Designing a minibinder against an ATP-binding cassette domain

A lone histidine sits just past the end of a largely hydrophobic beta strand in the target, an ATP-binding cassette domain-containing protein from Bacillota. The binder is a 90-residue miniprotein. All structures and outcomes here come from computation, and none has been measured in an experiment.

Target sequence: ALISEMTVKDNLLLALEYVKISKKEKLDKIQQVLQKLEIDTLLNDKINTLSGGEQQRVAVARTILKPGDIILADEPTGALDPKLADIAFEFIRELRDTDNKTIVLVTHNIEQAKQADRLIDLNALNEKVS

Starting binder sequence: QDFDDAKNPNPLIVVVAFKEGEDGTYSIKIYTINKKNEARLIVSVKSKRPFSKKEIKKIFEKAAKKMKKLGFNAPKVLKIFSIIFDLLFN

Predicted starting complex, target first:
Amino acid sequence: ALISEMTVKDNLLLALEYVKISKKEKLDKIQQVLQKLEIDTLLNDKINTLSGGEQQRVAVARTILKPGDIILADEPTGALDPKLADIAFEFIRELRDTDNKTIVLVTHNIEQAKQADRLIDLNALNEKVS
Amino acid sequence: QDFDDAKNPNPLIVVVAFKEGEDGTYSIKIYTINKKNEARLIVSVKSKRPFSKKEIKKIFEKAAKKMKKLGFNAPKVLKIFSIIFDLLFN
Repeated sequence: ALISEMTVKDNLLLALEYVKISKKEKLDKIQQVLQKLEIDTLLNDKINTLSGGEQQRVAVARTILKPGDIILADEPTGALDPKLADIAFEFIRELRDTDNKTIVLVTHNIEQAKQADRLIDLNALNEKVS
Repeated sequence: QDFDDAKNPNPLIVVVAFKEGEDGTYSIKIYTINKKNEARLIVSVKSKRPFSKKEIKKIFEKAAKKMKKLGFNAPKVLKIFSIIFDLLFN
């Protein structure tokens, strides 16, 4: 979870605390990830001043910054606003498509797994027209 | 379409869904989602009792075997399930 009283920068530096690279390199990585998520202007803002969607993008950034080519997202959408869930899922797909990262979503809400089945049904209807 | 899965099926999204029902049932479902956003069921297991560590390990081994048959990179598949196992038990 994000620490509300700390800045975006400090929250993300905690994610890299045990990575053995210089602080300058850590900040460069943070800047690059925030730019991809279009929230780089929020670097020095405290978490508690951000919208729910902005906070979710920071949470995704934290997940991306963890070392490795496999991203683990535990309940990334949760029971939050459906619009935020859609935005978060779009960013996760962007990471797959642009960065060739494997994303592993772990959820205790089986309804999110059933949403994938709904996407299949929608794709089938679209292919009827084609 | 299905062709993308057959030729280079290293999906970048793997969903592992756990459910603990109020009726005392437990389930694990594992899906892959391809670039067309089509879900493919890899494993679906249900139990009247909580899954033990040993049972979860066997479920993950079954999932890994199926993903390897679909052409997924074997070391990466094993790494995925190792990471999930560590999340569950650490």

The starting binder has no reliable predicted position on the target. It serves as the first template, meaning the best design so far, from which each new design is made and against which it is judged.

The first design puts serine in place of Ile13, in the binder's first strand. The predicted effect on affinity is detrimental. Neither version docks convincingly, so there are no dependable contacts to explain the difference. The template keeps Ile13.

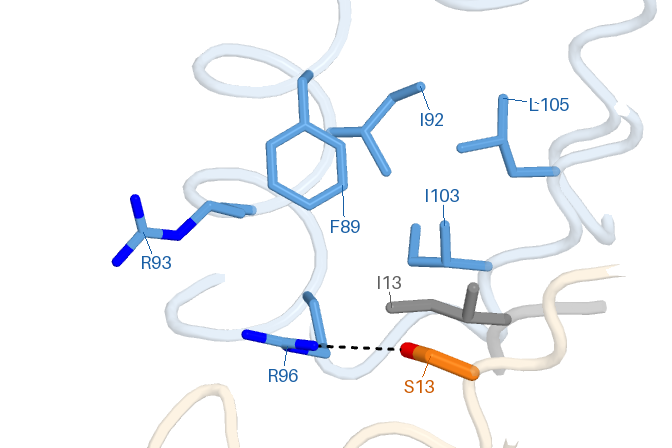
Serine in place of Ile13, with the old side chain gray, the new one orange, and target residues including Ile92, Arg96 and Leu105 blue. Each close-up shows one of several predicted models, with close polar atoms joined by dashes; some don't hold up in repeat predictions, and the text doesn't count them.

Phenylalanine in place of Val16 and isoleucine in place of Lys19, both in the first strand, bring a predicted gain in complex formation. A defined binding mode appears. Phe16 rests on the target's Val104 and forms backbone hydrogen bonds with its Leu105 and Thr107, pairing strand with strand. Ile19 lies against Ile110 and Ala113 of a target helix, a nonpolar patch that plausibly suits it better than lysine. The two mutations share the credit, and both enter the template.

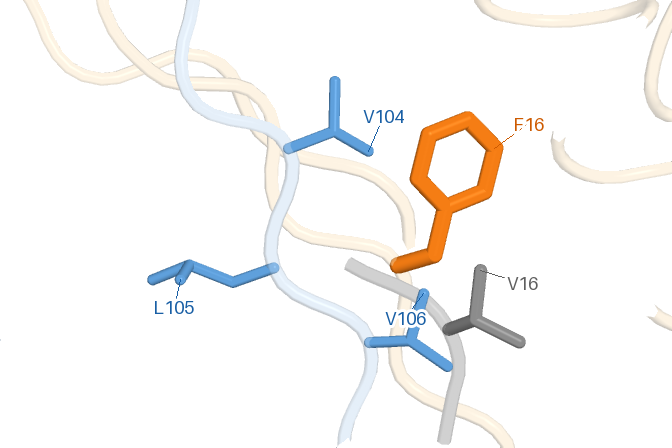
Phenylalanine in place of Val16, near the target's Val104, Leu105 and Val106.

If the binder takes on isoleucine in place of Val15, its engagement with the target will likely be enhanced. Both side chains contact the target's Leu105, but isoleucine adds a carbon while keeping the branched shape that strands favor. Binder Phe16 now also reaches target Val106 and binder Phe18 reaches target His108, while binder Ile13 leaves Leu105. The strand may be settling into a closer fit. Ile15 is carried forward.

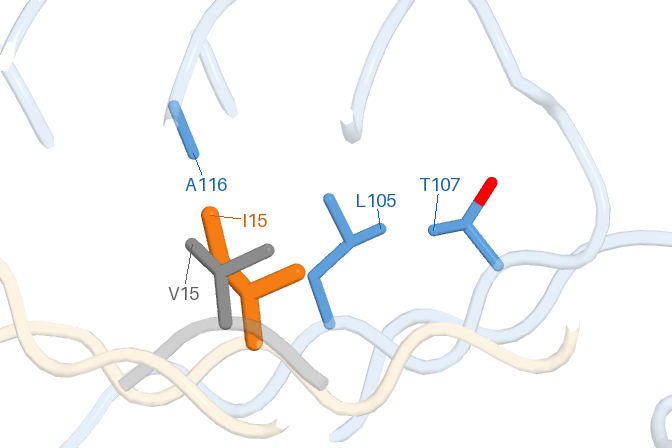
Isoleucine in place of Val15, near the target's Leu105, Thr107 and Ala116.

The next design has proline in place of Val14, valine in place of Ile19 and tyrosine in place of Leu87. The expected effect on affinity is strongly detrimental, and no dependable pose remains. In the template, Val14 makes backbone hydrogen bonds with the target's Ile103 and Leu105, Ile19 contacts its Ile110, and Leu87, in the binder's second helix, only grazes the surface near target Val106. Proline lacks the amide hydrogen needed for regular strand pairing, which makes it a natural suspect, but it is not tested alone. The template is unchanged.

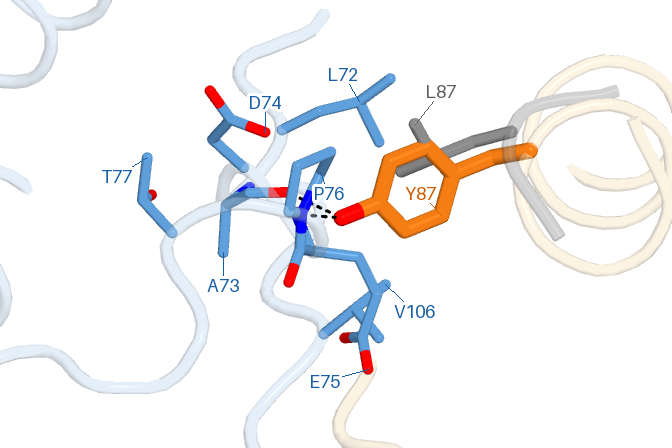
Tyrosine in place of Leu87, among target residues including Leu72, Asp74, Thr77 and Val106.

Aspartate in place of Phe18 brings a large predicted loss in complex formation. Phe18 lies against the target's Val106 and His108 while its backbone bonds to target Thr107, and with aspartate the binder no longer finds a reliable position. A short, charged side chain probably cannot cover the surface that the ring does, and aspartate is also a poor strand former. Phe18 stays.

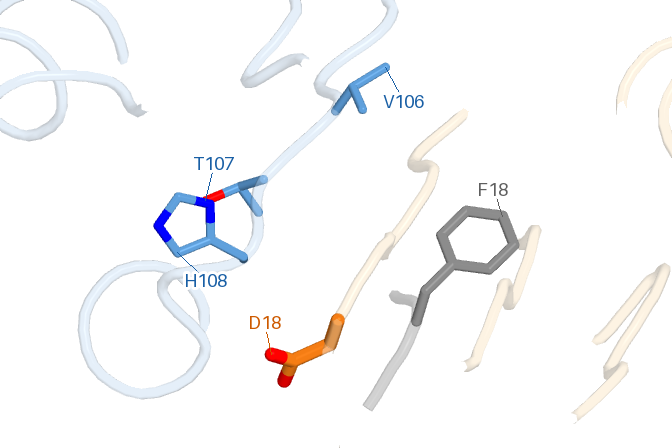
Aspartate in place of Phe18, beside the target's Val106, Thr107 and His108.

With valine in place of Phe16, restoring the starting residue, engagement will likely be enhanced. The ring's contacts with the target's Val104 and Val106 disappear, but the backbone bonds to its Leu105 and Thr107 remain. Losing contacts does not explain an improvement, though valine's preference for strands might. In hindsight, Ile19 may have been the useful half of the earlier pair. Val16 joins the template.

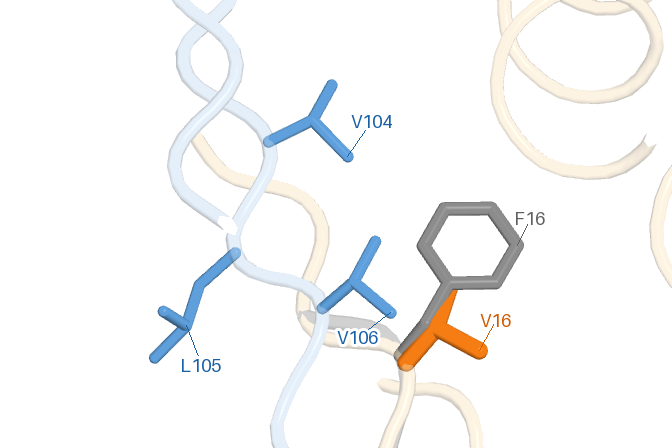
Valine in place of Phe16, near the target's Val104, Leu105 and Val106.

Tyrosine in place of Ile13, glutamine in place of Phe18 and glutamate in place of Lys29 have a strongly detrimental predicted effect on affinity. The binder loses its defined pose. In the template, Ile13 contacts the target's Phe89, Phe18 covers its Val106 and His108, and Lys29, in the second strand, forms a salt bridge with its Asp117. Glutamate would put like charges together there, and glutamine removes the ring at position 18. Any of the three could contribute, and none is kept.

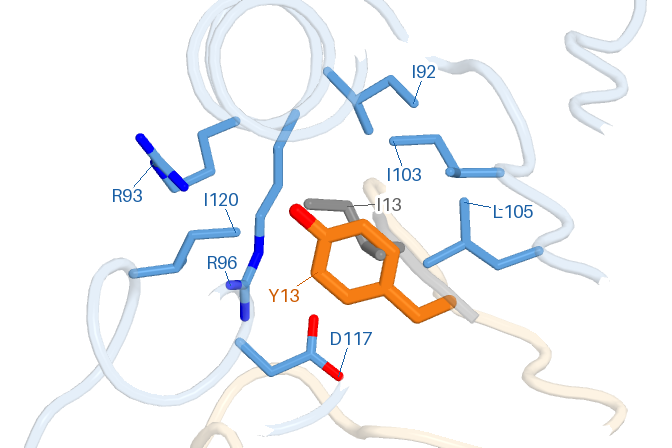
Tyrosine in place of Ile13, among target residues including Ile92, Arg96 and Leu105.

Glycine in place of Pro11, aspartate in place of Asn37 and leucine in place of Ile83 bring a large predicted gain in complex formation. In the binder's third strand, Asn37 had a hydrogen bond to the target's Arg93. Asp37 forms salt bridges with target Arg93 and Arg96, keeps the contact with target Leu119 and adds a backbone bond to target Asn123. A negative charge is a good chemical match for this pair of arginines.

The other two positions touch the target less than before: Gly11, in a loop, gives up proline's contacts with target Thr102, and Leu83, in the second helix, only brushes target Ile70 and Leu72. Meanwhile binder Leu12 gains backbone pairing with target Lys101, binder Ile13 shifts from target Phe89 to Ile92 and Arg96, and binder Lys76 loses its bonds to target Asp69 and Asn100. Asp37 offers the clearest rationale, but its share is not isolated. All three mutations pass into the template.

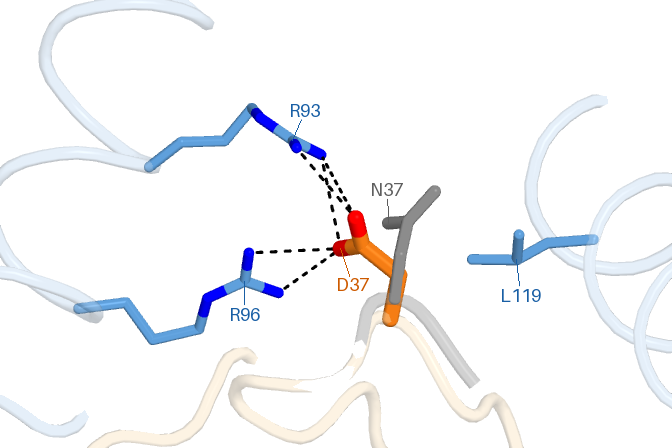
Aspartate in place of Asn37, with the target's Arg93, Arg96 and Leu119.

If the binder takes on alanine in place of Leu12, methionine in place of Ala17 and glutamate in place of Arg40, its engagement will likely be impaired. Ala12 retains the backbone bonds to the target's Lys101 and Ile103. Met17 presses on target Ala113, which alanine scarcely reached, and Glu40 loses arginine's faint contact with target Ile120. Elsewhere, Ile15 leaves target Leu105, Lys29 loses its salt bridge, and binder Tyr31 loses its hydrogen bond to the backbone of target Ala113. The longer methionine may be crowding these neighbors. The template stands.

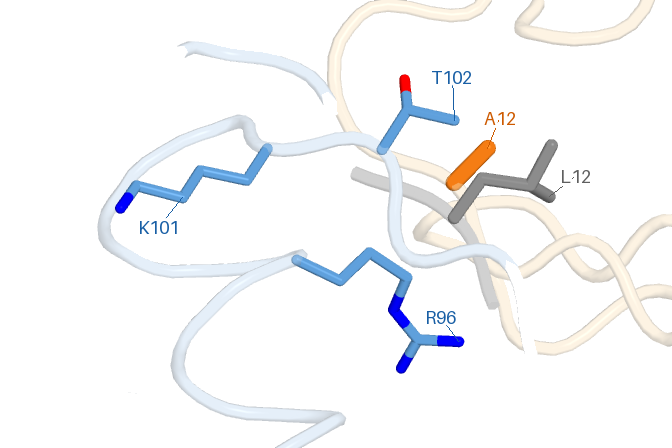
Alanine in place of Leu12, near the target's Arg96, Lys101 and Thr102.

For alanine in place of Leu12 alone, essentially no effect on affinity is expected. Pairing with the target's Lys101 and Ile103 persists, as fits a position that works through its backbone. Binder Ala39 loses a backbone bond to target Asn123 and binder Ile80 loses contact with target Thr102, at no evident cost. This points to Met17, Glu40 or the combination as the source of the preceding loss. The template keeps Leu12.

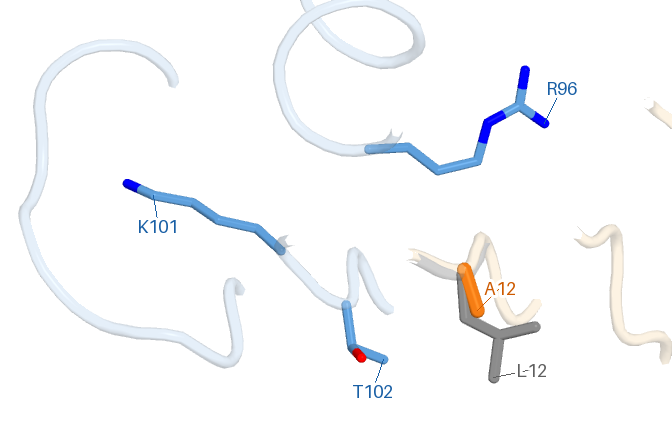
Alanine in place of Leu12 as a single mutation, with the target's Arg96, Lys101 and Thr102.

Tryptophan in place of Lys35, in a binder loop, brings a predicted loss in complex formation. Lysine lies along the target's Arg96 and Asp97 and hydrogen-bonds to its Asn100 and to the backbone of Asp97. Tryptophan makes neither bond and has only glancing contact. This polar spot appears to suit a flexible chain with a charged tip better than a rigid ring. Lys35 is retained.

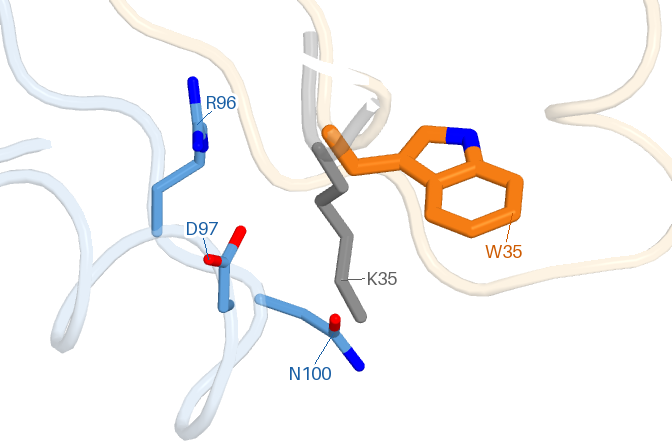
Tryptophan in place of Lys35, beside the target's Arg96, Asp97 and Asn100.

With glutamate in place of Ile13, tyrosine in place of Val14 and histidine in place of Phe18, engagement will likely be severely impaired. No trustworthy pose survives. In the template, Ile13 nestles against the target's Ile92, Arg96 and Leu105, Val14 against its Val104, and Phe18 against its Val106 and His108. Adding charge, bulk and polarity along the pairing strand probably spoils this largely nonpolar fit, though the contributions cannot be separated. The mutations are dropped.

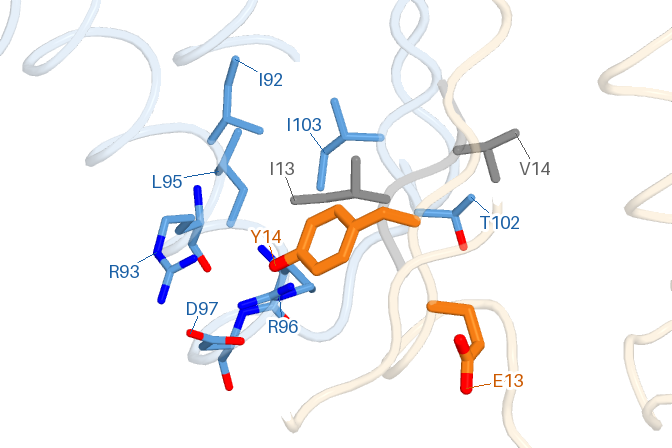
Tyrosine in place of Val14 and glutamate in place of Ile13, laid onto the template's pose near target residues including Ile92, Arg96, Thr102 and Ile103.

Alanine in place of Ile80, in the second helix, has a detrimental predicted effect on affinity. Isoleucine fills the space against the target's Ile70, Thr102 and Val104, whereas alanine just skims Ile70 and Val104. Binder Lys76 also loses its hydrogen bond to target Thr102, and Asp37 its bond to target Asn123. The helix seems to need a sizable hydrophobic side chain to reach the target's sheet. Ile80 stays.

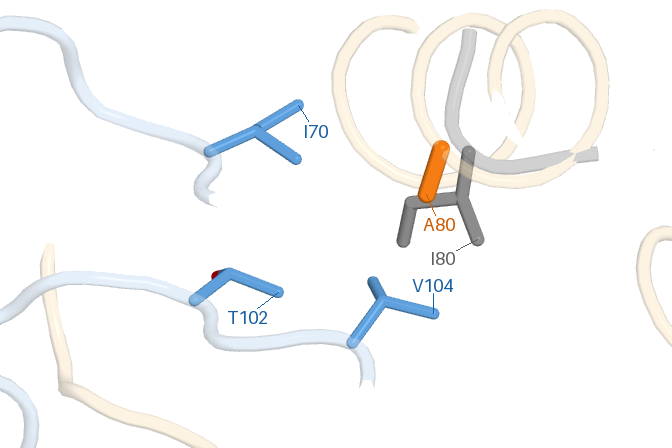
Alanine in place of Ile80, facing the target's Ile70, Thr102 and Val104.

Alanine in place of Leu12 together with lysine in place of Glu22 makes no appreciable difference to predicted complex formation. Ala12 again preserves its backbone pairing, and Ile80 again slips off target Thr102. Position 22 sits in a loop with no lasting target contact in either form, which probably explains why reversing its charge matters so little. Neither mutation is adopted.

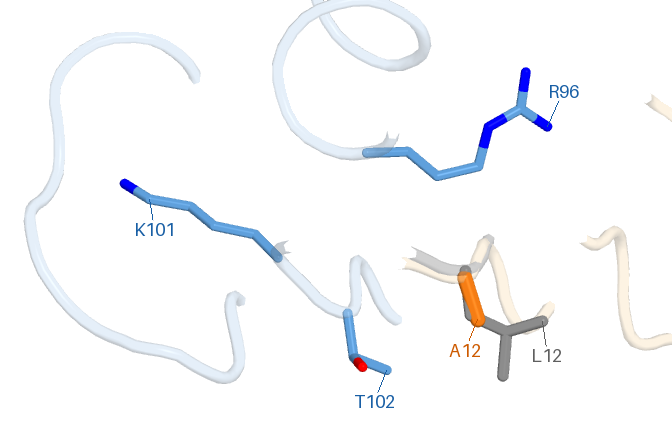
Alanine in place of Leu12 in the design carrying Lys22, near the target's Arg96, Lys101 and Thr102.

If the binder takes on tyrosine in place of Ile33, in the second strand, its engagement will likely be impaired. Tyrosine keeps isoleucine's contact with the target's Leu119 and adds one with its Ala116. However, nearby binder Tyr31 loses both its packing and its hydrogen bond at target Ala113, and Asp37 loses its bond to target Asn123. The larger ring may gain its contact by displacing others. The template keeps Ile33.

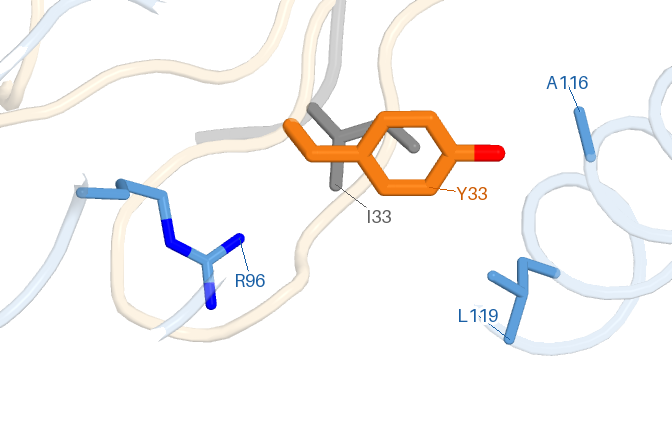
Tyrosine in place of Ile33, near the target's Arg96, Ala116 and Leu119.

Serine in place of Asn10, phenylalanine in place of Leu12 and valine in place of Ala39 have a detrimental expected effect on affinity. Ser10 gains a backbone bond to the target's Thr102, and Phe12 leans on that residue while keeping its strand pairing. Val39, in the third strand, still contacts target Leu119 and Ile120 but lacks alanine's backbone bond to target Asn123. Tyr31 loses its hold on target Ala113 and its packing on target Asp117. That may outweigh the additions, though which mutation causes it is unclear. The template is unchanged.

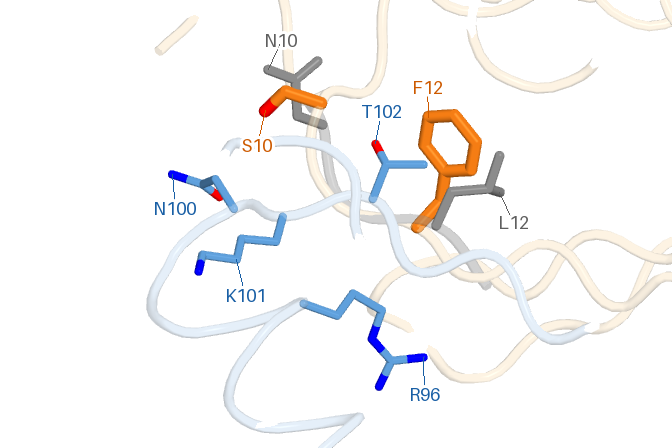
Phenylalanine in place of Leu12 and serine in place of Asn10, near the target's Arg96, Asn100, Lys101 and Thr102.

Asparagine in place of Leu12, lysine in place of Glu38 and aspartate in place of Leu87 bring a large predicted loss in complex formation. Asn12 pairs with the target's Ile103 but no longer with its Lys101, which binder Gly11 takes over. Lys38 reaches target Glu127, while Tyr31 and Lys35 each lose some contact. In the template, Leu87 rests on target Leu72, Asp74 and Val106. Aspartate gives up Val106 and brings a negative charge close to Asp74, so repulsion is a plausible cause, although it is not isolated. These mutations are discarded.

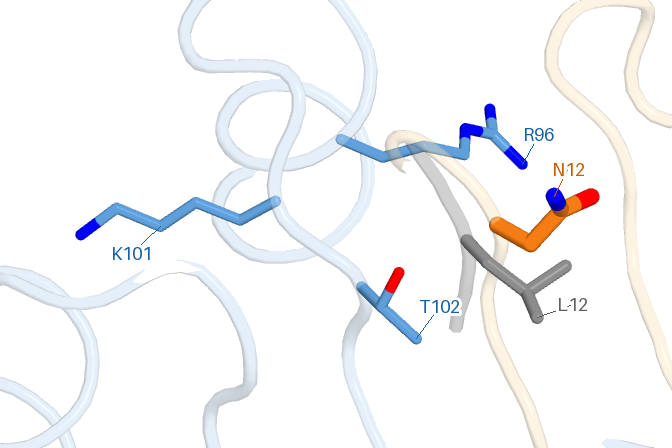
Asparagine in place of Leu12, near the target's Arg96, Lys101 and Thr102.

The best design overall is the standing template, which differs from the start by Gly11, Ile15, Ile19, Asp37 and Leu83. It is predicted to bind far better than the starting binder, with a confidently modelled interface.

Final binder sequence: QDFDDAKNPNGLIVIVAFIEGEDGTYSIKIYTINKKDEARLIVSVKSKRPFSKKEIKKIFEKAAKKMKKLGFNAPKVLKIFSLIFDLLFN

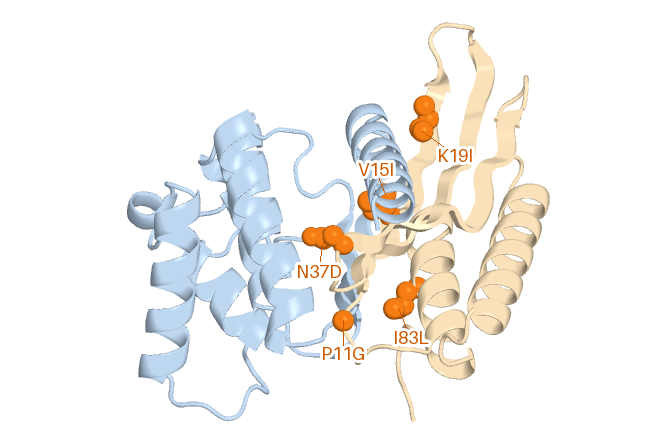
The final complex, with the target pale blue, the binder pale orange and side chains that differ from the start as orange spheres.

The predictions favor a binder that extends the target's sheet, pairing the backbones of binder positions 12, 14, 16 and 18 with the target stretch from Lys101 to Thr107. Along this strand they favor branched hydrophobic residues at 13 through 16, isoleucine at 19 against target Ile110, and phenylalanine at 18 against target Val106 and His108. Position 12 tolerates alanine. On one side of the pairing, the binder's helix supplies Ile80, Ile84 and Leu87 to cover the target's Ile70, Leu72, Val104 and Val106.

On the other side, the models favor complementary charges and hydrogen bonds: binder Asp37 for target Arg93 and Arg96, Lys29 for target Asp117, Lys35 for target Asp97 and Asn100, and Tyr31 for target Ala113 and Asp117. Binder Ile33 and Ala39 add nonpolar contact at target Leu119.

Single mutations argue against serine at 13, aspartate at 18, a large ring at 16, 33 or 35, and a small side chain at 80. With less certainty, because they come only in combinations, the predictions also disfavor proline in the pairing strand, other polar residues at 18, acidic residues facing target Asp74 or Asp117, and added bulk that pulls Tyr31 away from the target's helix.